The starting design is a nanobody that lies against a largely helical face of an AMP-dependent synthetase/ligase domain-containing protein from Acinetobacter.

Target sequence: MMTALFERISLQAHQYPQREAVVTAQATLSYAELQRRIELLSASFMQLNLRRLTLWGVNSIDWIVVDLAAQKAGMTVIPVPLFFTAAQVRHLLSDSRTELLCILDESFSAPEWLLNLAKDMSRDEISI

Starting nanobody: EVQLVESGGGLVQPGGSLRLSCVGSGRLDRYSTLGWYRQAPGQEPEFLARITSSGSTKYADSVKGRFTISRDLAKSTVYLQMDYLKPEDTAVYYCNALRLLDFKPAWGQGTQVTVSS

In silico complex, binder last:
Amino acid sequence: MMTALFERISLQAHQYPQREAVVTAQATLSYAELQRRIELLSASFMQLNLRRLTLWGVNSIDWIVVDLAAQKAGMTVIPVPLFFTAAQVRHLLSDSRTELLCILDESFSAPEWLLNLAKDMSRDEISI
Amino acid sequence: EVQLVESGGGLVQPGGSLRLSCVGSGRLDRYSTLGWYRQAPGQEPEFLARITSSGSTKYADSVKGRFTISRDLAKSTVYLQMDYLKPEDTAVYYCNALRLLDFKPAWGQGTQVTVSS
């Protein structure tokens, strides 16, 4: 399902494809580029036929792309508070019945316990 | 994060064939799926084919029987053999690699395929 934000991005990408949509200290992304990334990632999510993902990371271009792509694909996105302990994250993943843990650690390093938790989950999910 | 580079696109006549390659900068055997997608101007992207870590394949109905996905993990390469090409196959073709562990989508920049007389 598309969100109101993705609809606005799509309209801007149609009318002003080269206009800056997201500007960070390290990168700038036009509306056309943002729309393309969201659309392609959403298509990738749809073929996995998953319903829920948990998203860990600070606000970033990647966060926006993953969040909107997942919602466009009809997935529920469950953000992980960055101050959560290993026990709290494990509880969150169990309660949410999350099927995919997405870790965005380019601009903020993920703690080792989280990476290890993701590796353990990946072994259980490989058969999907 | 693996970097992906597509190649092999070009201009081809209807009924022709092309083989697309997607070379990764690192190991691809750690990814759950390797896939091919395409996007024509003004349209949403279309899933074409994917191959899993076990070698299982899946194809969109629109290309089944004409397109074949394969891989050579030793060369970190994914292929898309496209036969009996039609004008409606004209698009930018993208490969991706999707890993469920610490998910970071890897996409190439795309390769143009144009099918016309």
């Amino acid at each position: 399902m598309m969100t109101a934000l993705f609809e606005r991005i799509s309209l801007q990408a149609h009318q002003y494809p080269q206009r800056e949509a997201v500007v960070t200290a390290q990168a700038t992304l036009s509306y056309a580029e943002l729309q393309r990334r969201i659309e392609l990632l959403s298509a990738s999510f749809m073929q996995l036929n998953l319903r829920r993902l948990t998203l860990w990371g600070v606000n970033s271009i990647d966060w926006i792309v993953v969040d909107l792509a997942a919602q466009k694909a009809g997935m529920t996105v469950i953000p992980v508070p960055l101050f959560f302990t290993a026990a709290q994250v494990r509880h969150l993943l169990s309660d949410s019945r999350t099927e995919l843990l997405c870790i965005l650690d380019e601009s903020f390093s993920a703690p080792e316990w989280l990476l290890n938790l993701a590796k353990d989950m990946s072994r259980d999910e490989i058969s999907i | 994060e693996v970097q992906l580079v597509e190649s092999g696109g070009g201009l081809v006549q209807p009924g022709g064939s092309l083989r697309l390659s997607c070379v990764g900068s690192g190991r691809l055997d750690r990814y759950s799926t390797l896939g091919w997608y395409r996007q024509a101007p003004g349209q949403e992207p279309e899933f074409l084919a994917r191959i899993t870590s076990s070698g299982s394949t899946k194809y969109a109905d629109s290309v089944k029987g004409r397109f074949t996905i394969s891989r050579d993990l030793a060369k970190s390469t994914v292929y898309l053999q496209m036969d009996y090409l039609k004008p409606e196959d004209t698009a930018v073709y993208y490969c991706n690699a999707l890993r469920l562990l610490d998910f970071k989508p890897a996409w190439g920049q795309g390769t143009q395929v144009t099918v016309s007389s």

The nanobody's framework meets the target stretch from Glu39 to Gln47, while its CDR3 loop reaches a hydrophobic patch formed by target Leu41, Phe45, Leu48, Leu100 and Cys102. Numbering runs sequentially along each chain and follows no antibody scheme. All structures and binding changes here are computed predictions, not observations. Each candidate carries replacements in the binder and is compared with the reference, the best design so far.

## Candidate 1

In CDR3, binder Leu100 rests on the target's Leu100, and binder Lys104 forms salt bridges with target Asp105 and Glu106. What do p.Leu100His and p.Lys104Asn do together?

The modelled interaction gets much weaker, with no reliable pose. Losing either a hydrophobic contact or a charge pairing could be responsible.

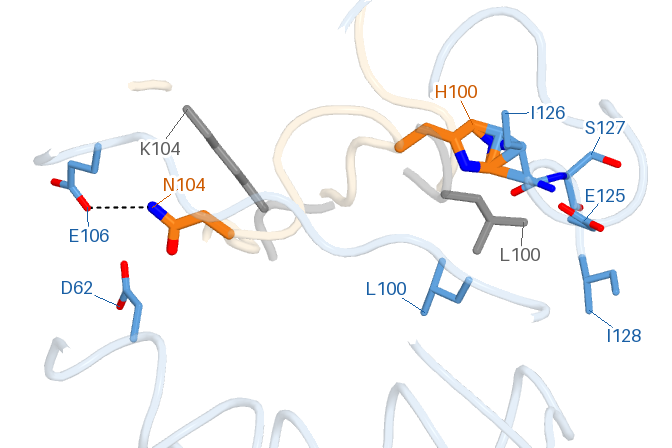
Replacements p.Leu100His and p.Lys104Asn near target Leu100 and Glu106, with old side chains gray, new ones orange and target residues blue. Dashes in these pictures mark polar contacts in a single prediction; the discussion ignores those that don't recur across predictions.

## Candidate 2

Binder Arg50, in CDR2, only grazes target Gln47. How does p.Arg50Gly fare?

It is expected to hurt badly, and the complex cannot be placed with confidence. So light a contact does not explain this; glycine may deprive the nanobody's own structure of support.

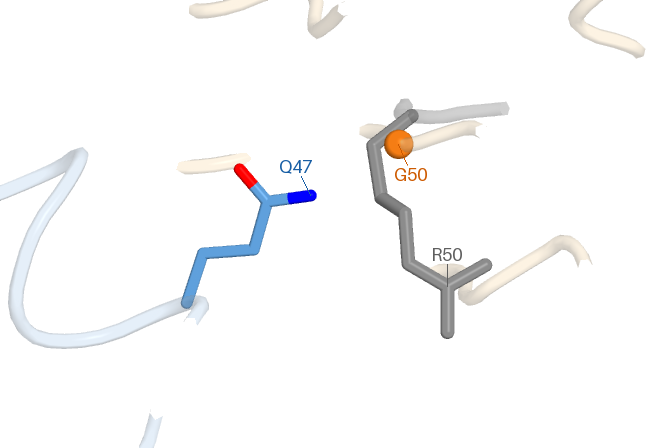
Replacement p.Arg50Gly beside target Gln47.

## Candidate 3

Binder Thr33, in CDR1, brushes target Leu48. What follows from p.Thr33Val, which swaps a hydroxyl for a methyl?

Predicted binding falls sharply, and no dependable pose emerges. The hydroxyl may matter within the nanobody, but the target contacts offer no explanation.

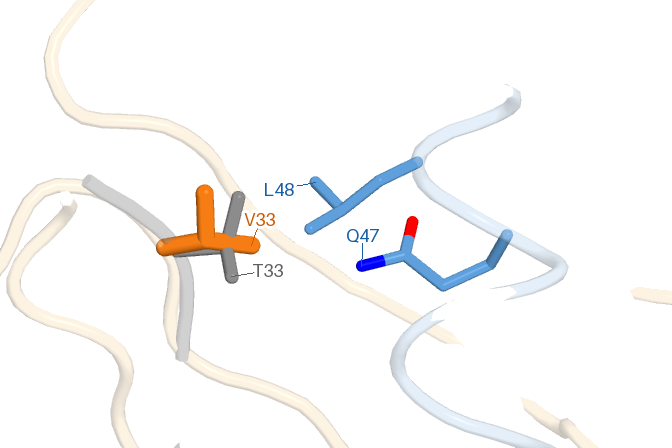
Replacement p.Thr33Val overlaid on the reference pose, near target Gln47 and Leu48.

## Candidate 4

In the binder's CDR3, Leu98 sits against target Leu48 and Pro105 against target Leu41. What is the effect of p.Leu98Val with p.Pro105Ser?

The pair is expected to hurt greatly, leaving the pose uncertain. Valine may be too short to reach Leu48, though its effect cannot be separated from serine's.

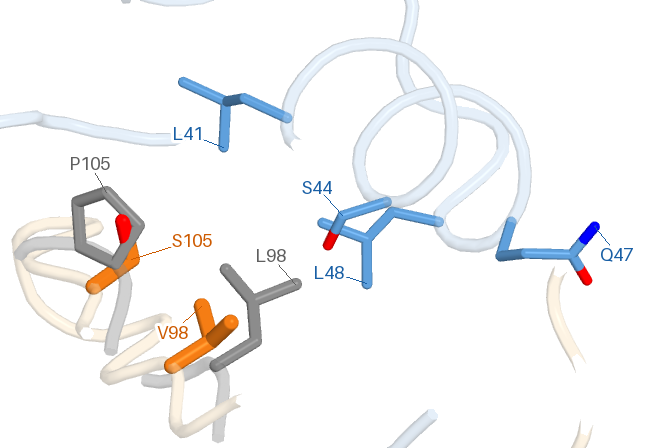
Replacements p.Leu98Val and p.Pro105Ser near target Leu41 and Leu48.

## Candidate 5

Binder Asp102 leans on target Ile103, and binder Phe103 nestles among target Leu41, Phe45, Leu100 and Cys102. What happens with p.Asp102Leu and p.Phe103Val?

The modelled interaction stays about the same. The new leucine skims target Leu100, Leu101 and Ile103, and the valine skims Ile103 and Leu104. Removing a charge from hydrophobic surroundings might offset the lost ring packing. The starting design remains the reference.

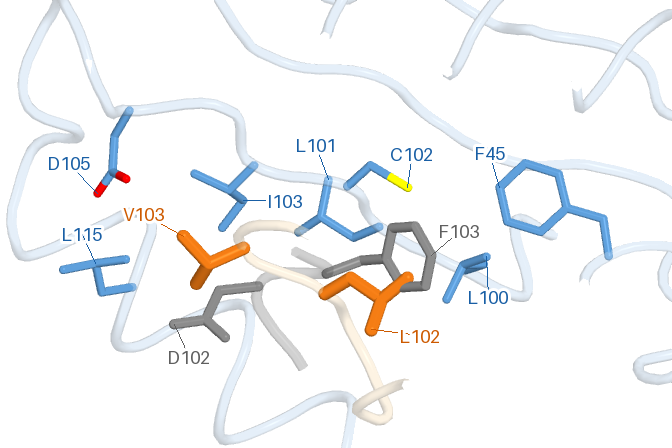
Replacements p.Asp102Leu and p.Phe103Val near target Phe45, Cys102 and Ile103.

## Candidate 6

Binder Ser32, in CDR1, has no lasting target contact, while binder Leu101, in CDR3, lies against target Ala118, Lys119 and Ser122. How do p.Ser32Asp and p.Leu101Gly fare?

The modelled interaction gets stronger, and both replacements enter the reference. Asp32 has no steady partner here, and the glycine only brushes target Leu101 and Ala118. Elsewhere, binder Arg50 and Leu100 gain packing on target Ile128 and Ile126, respectively, and binder Glu1 no longer sits near the like-charged target Glu106. Glycine may let the loop resettle, but neither replacement can be credited alone.

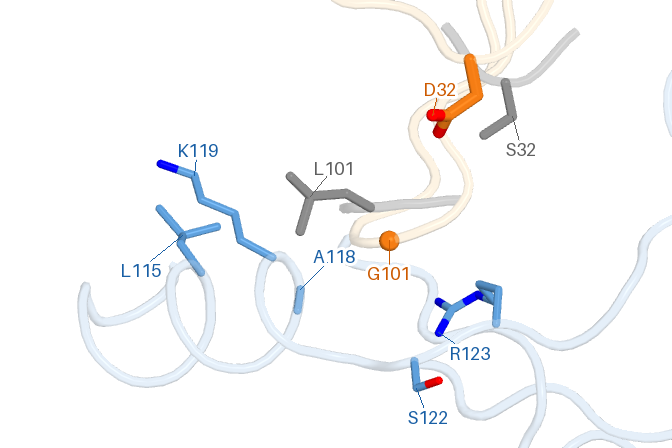
Replacements p.Ser32Asp and p.Leu101Gly with target Ala118, Lys119, Ser122 and Arg123.

## Candidate 7

Binder Asn96, at the base of CDR3, now makes only light contact with target Ser44. What does p.Asn96Tyr do?

A large loss of binding is predicted, with no trustworthy pose. Asparagine's particular size and hydrogen bonding may suit this spot in a way that a bulky ring does not.

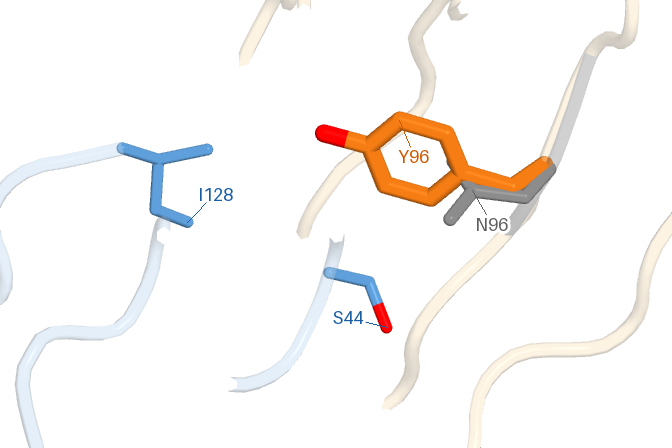
Replacement p.Asn96Tyr overlaid on the reference pose, near target Ser44.

## Candidate 8

Binder Asp102 lightly touches target Leu101, Ile103 and Ala118. What comes of p.Asp102Asn, which keeps the shape and removes the charge?

It is expected to help and is carried forward. Asn102 settles on target Ile103. Binder Tyr37 gains packing on target Gln47, binder Leu98 packs on target Leu48, and binder Leu100 forms a backbone hydrogen bond with target Leu101. A neutral amide probably costs less than a carboxylate to bury beside hydrophobic residues.

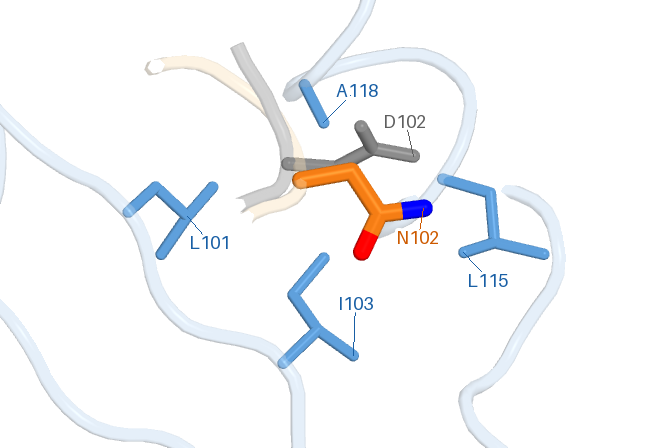
Replacement p.Asp102Asn among target Leu101, Ile103, Leu115 and Ala118.

## Candidate 9

Binder Arg30, in CDR1, has no consistent target partner, and binder Asn96 still grazes target Ser44. What about p.Arg30Glu with p.Asn96Ala?

The modelled interaction gets far weaker, and the pose is unresolved. Alongside the tyrosine result, this suggests that position 96 prefers asparagine, although the charge reversal at 30 could also be responsible.

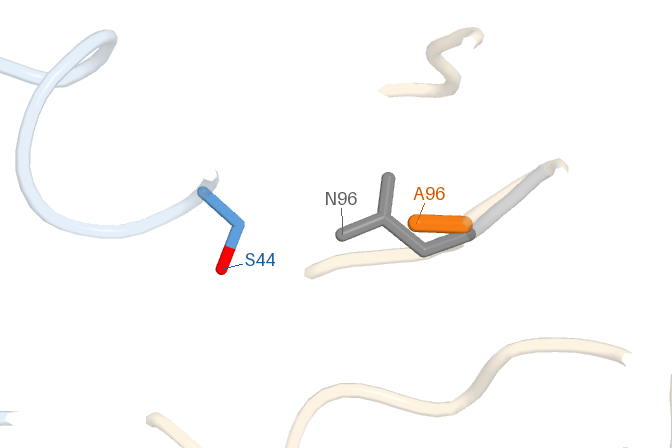
Replacement p.Asn96Ala overlaid on the reference pose, beside target Ser44.

## Candidate 10

Binder Phe103 packs among target Leu41, Phe45, Leu100 and Cys102, and its backbone hydrogen-bonds to target Leu101 and Ile103. How does p.Phe103Leu compare?

This replacement is expected to hurt. Leucine retains only the Phe45 and Cys102 contacts. Binder Asn102 and Trp107 lose packing on target Ile103 and Leu41, respectively, although binder Lys104 gains a salt bridge to target Asp62. The ring probably fills the patch better; the earlier valine was tolerated, but in a different loop that also lost Asp102's charge.

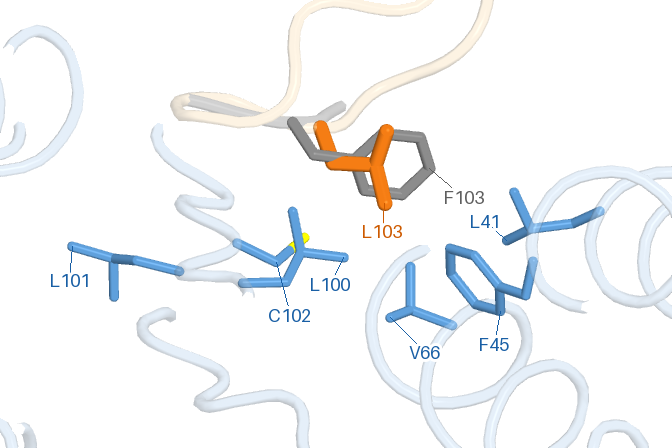
Replacement p.Phe103Leu near target Leu41, Phe45, Leu100 and Cys102.

## Candidate 11

In the current reference, binder Pro105 rests on target Asp62 and Val66. What does p.Pro105Asp bring?

Predicted binding strengthens, making this the new reference. The aspartate packs on target Leu41 and hydrogen-bonds to Ser44. Binder Lys58 gains a hydrogen bond to target Gln47, while binder Leu100 moves from target Leu100 and Leu101 to Leu48, and binder Tyr37 leaves Ser44. A carboxylate accepting Ser44's hydrogen bond plausibly anchors this rearranged loop.

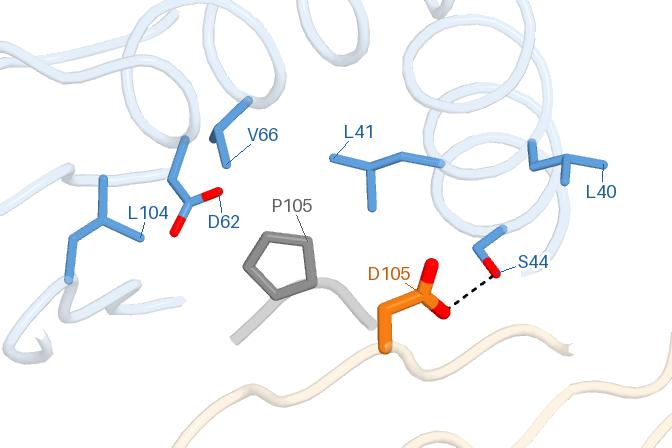
Replacement p.Pro105Asp with target Leu41, Ser44, Asp62 and Val66.

## Candidate 12

Binder Leu98 lies against target Leu48. What is the result of p.Leu98Phe?

The modelled interaction gets weaker. Phenylalanine touches the same Leu48, so the contacts give no clear reason. Taken with the earlier valine pair, this hints that leucine's size and shape fit best.

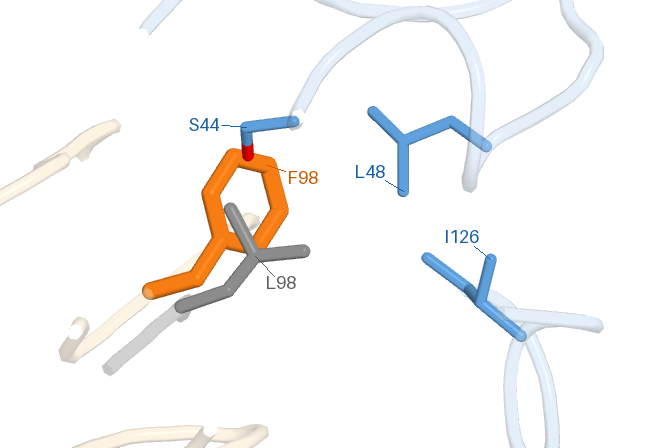
Replacement p.Leu98Phe near target Ser44, Leu48 and Ile126.

## Candidate 13

Binder Leu100 now contacts target Leu48 and Ile126. How does p.Leu100Phe fare?

It is expected to hurt. The ring keeps both partners, but binder Asp32 loses a salt bridge that the reference makes with target Arg123. Binder Leu98 leaves target Leu48, and binder Asp105 loses its bond to target Ser44, on which binder Tyr37 and Trp107 now pack. The extra bulk seems to displace neighbouring contacts.

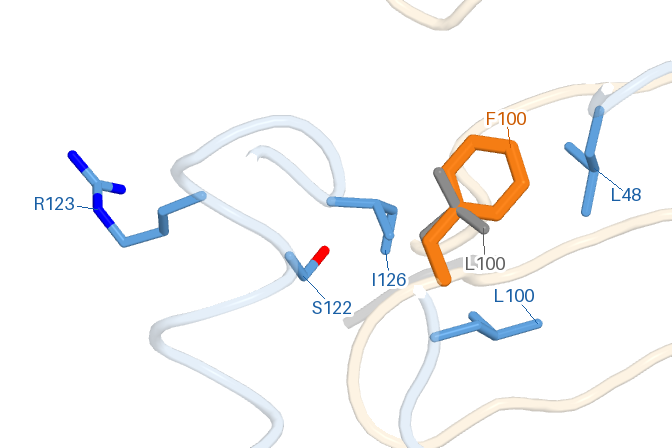
Replacement p.Leu100Phe near target Leu48, Arg123 and Ile126.

## Candidate 14

Binder Asp105 touches target Leu41 and hydrogen-bonds to Ser44. What changes with p.Asp105Thr?

Weaker binding is predicted. Threonine finds no steady partner. Binder Asp32 trades its bridge to target Arg123 for packing on Ile126, and binder Leu98 loses target Leu48. A short hydroxyl side chain apparently cannot stand in for the carboxylate, which also fits the earlier serine pair.

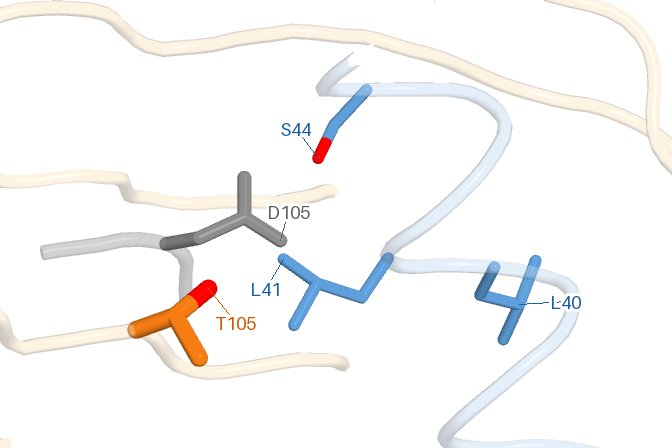
Replacement p.Asp105Thr near target Leu40, Leu41 and Ser44.

## Candidate 15

Binder Asp32 pairs with target Arg123. What does p.Asp32Pro do?

The modelled interaction weakens. Proline merely brushes target Glu125, which binder Thr52 now packs against, and the bond from binder Asp105 to target Ser44 disappears. Losing the charge pair is the likely cause, though proline may also distort CDR1.

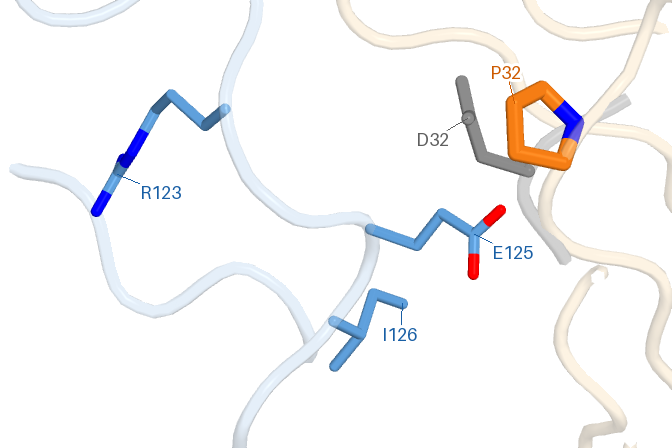
Replacement p.Asp32Pro near target Arg123, Glu125 and Ile126.

## Candidate 16

Binder Gly101 skims target Ala118, Lys119 and Arg123, while binder Asn102 now only grazes target Ile103, Leu115, Ala118 and Lys119. What happens with p.Gly101Leu and p.Asn102Leu?

Together they are expected to hurt. The first leucine packs on target Ala118 and Lys119, the second on Ile103 and Leu115. However, binder Asp32 loses its bridge to target Arg123, binder Tyr37 leaves target Gln47, and binder Lys58 shifts to Gln47's backbone. Added bulk may buy local packing at the expense of the wider fit.

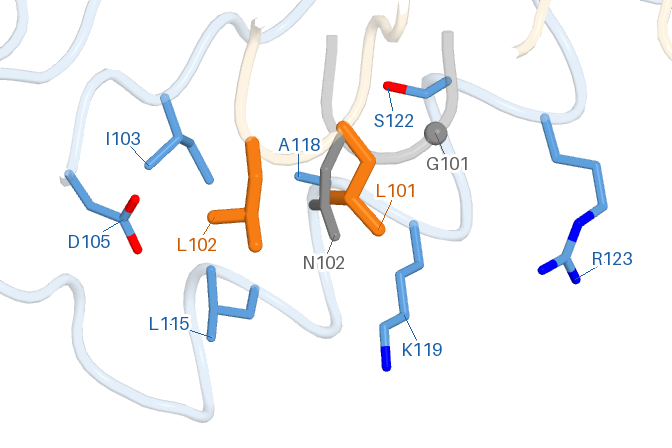
Replacements p.Gly101Leu and p.Asn102Leu near target Ile103, Leu115, Ala118 and Lys119.

## The resulting design

Candidate 11 is the best overall, carrying p.Ser32Asp, p.Leu101Gly, p.Asp102Asn and p.Pro105Asp. Its modelled interaction is much stronger than the starting design's, and its interface is predicted with confidence.

Final nanobody: EVQLVESGGGLVQPGGSLRLSCVGSGRLDRYDTLGWYRQAPGQEPEFLARITSSGSTKYADSVKGRFTISRDLAKSTVYLQMDYLKPEDTAVYYCNALRLGNFKDAWGQGTQVTVSS

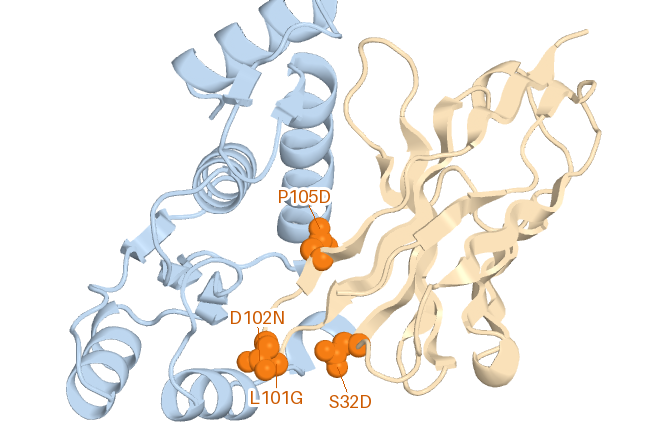
The whole final complex, with the target pale blue, the binder pale orange and side chains that differ from the start as orange spheres.

## What this target wants

The predictions favor a hydrophobic CDR3 centre of well-matched size: phenylalanine at binder position 103 against target Leu41, Phe45, Leu100 and Cys102, and leucines at 98 and 100 against target Leu48, with the latter also reaching Ile126. Between these, they favor glycine at 101 and a neutral asparagine at 102.

Around that centre, the preferred partners are polar: aspartate at binder position 32 for target Arg123, aspartate at 105 for Ser44, and lysine at 58 for Gln47. The framework, left unvaried, adds packing through binder Tyr37, Pro45, Phe47, Tyr94 and Trp107, a hydrogen bond from binder Gln39 to target Glu39, and a salt bridge from binder Glu44 to target Lys72.

The predictions argue against rings at binder positions 98 and 100, paired leucines at 101 and 102, and removing either new aspartate. They also favor keeping binder Thr33, Arg50 and Asn96, where even a light target contact does not make a residue safe to replace.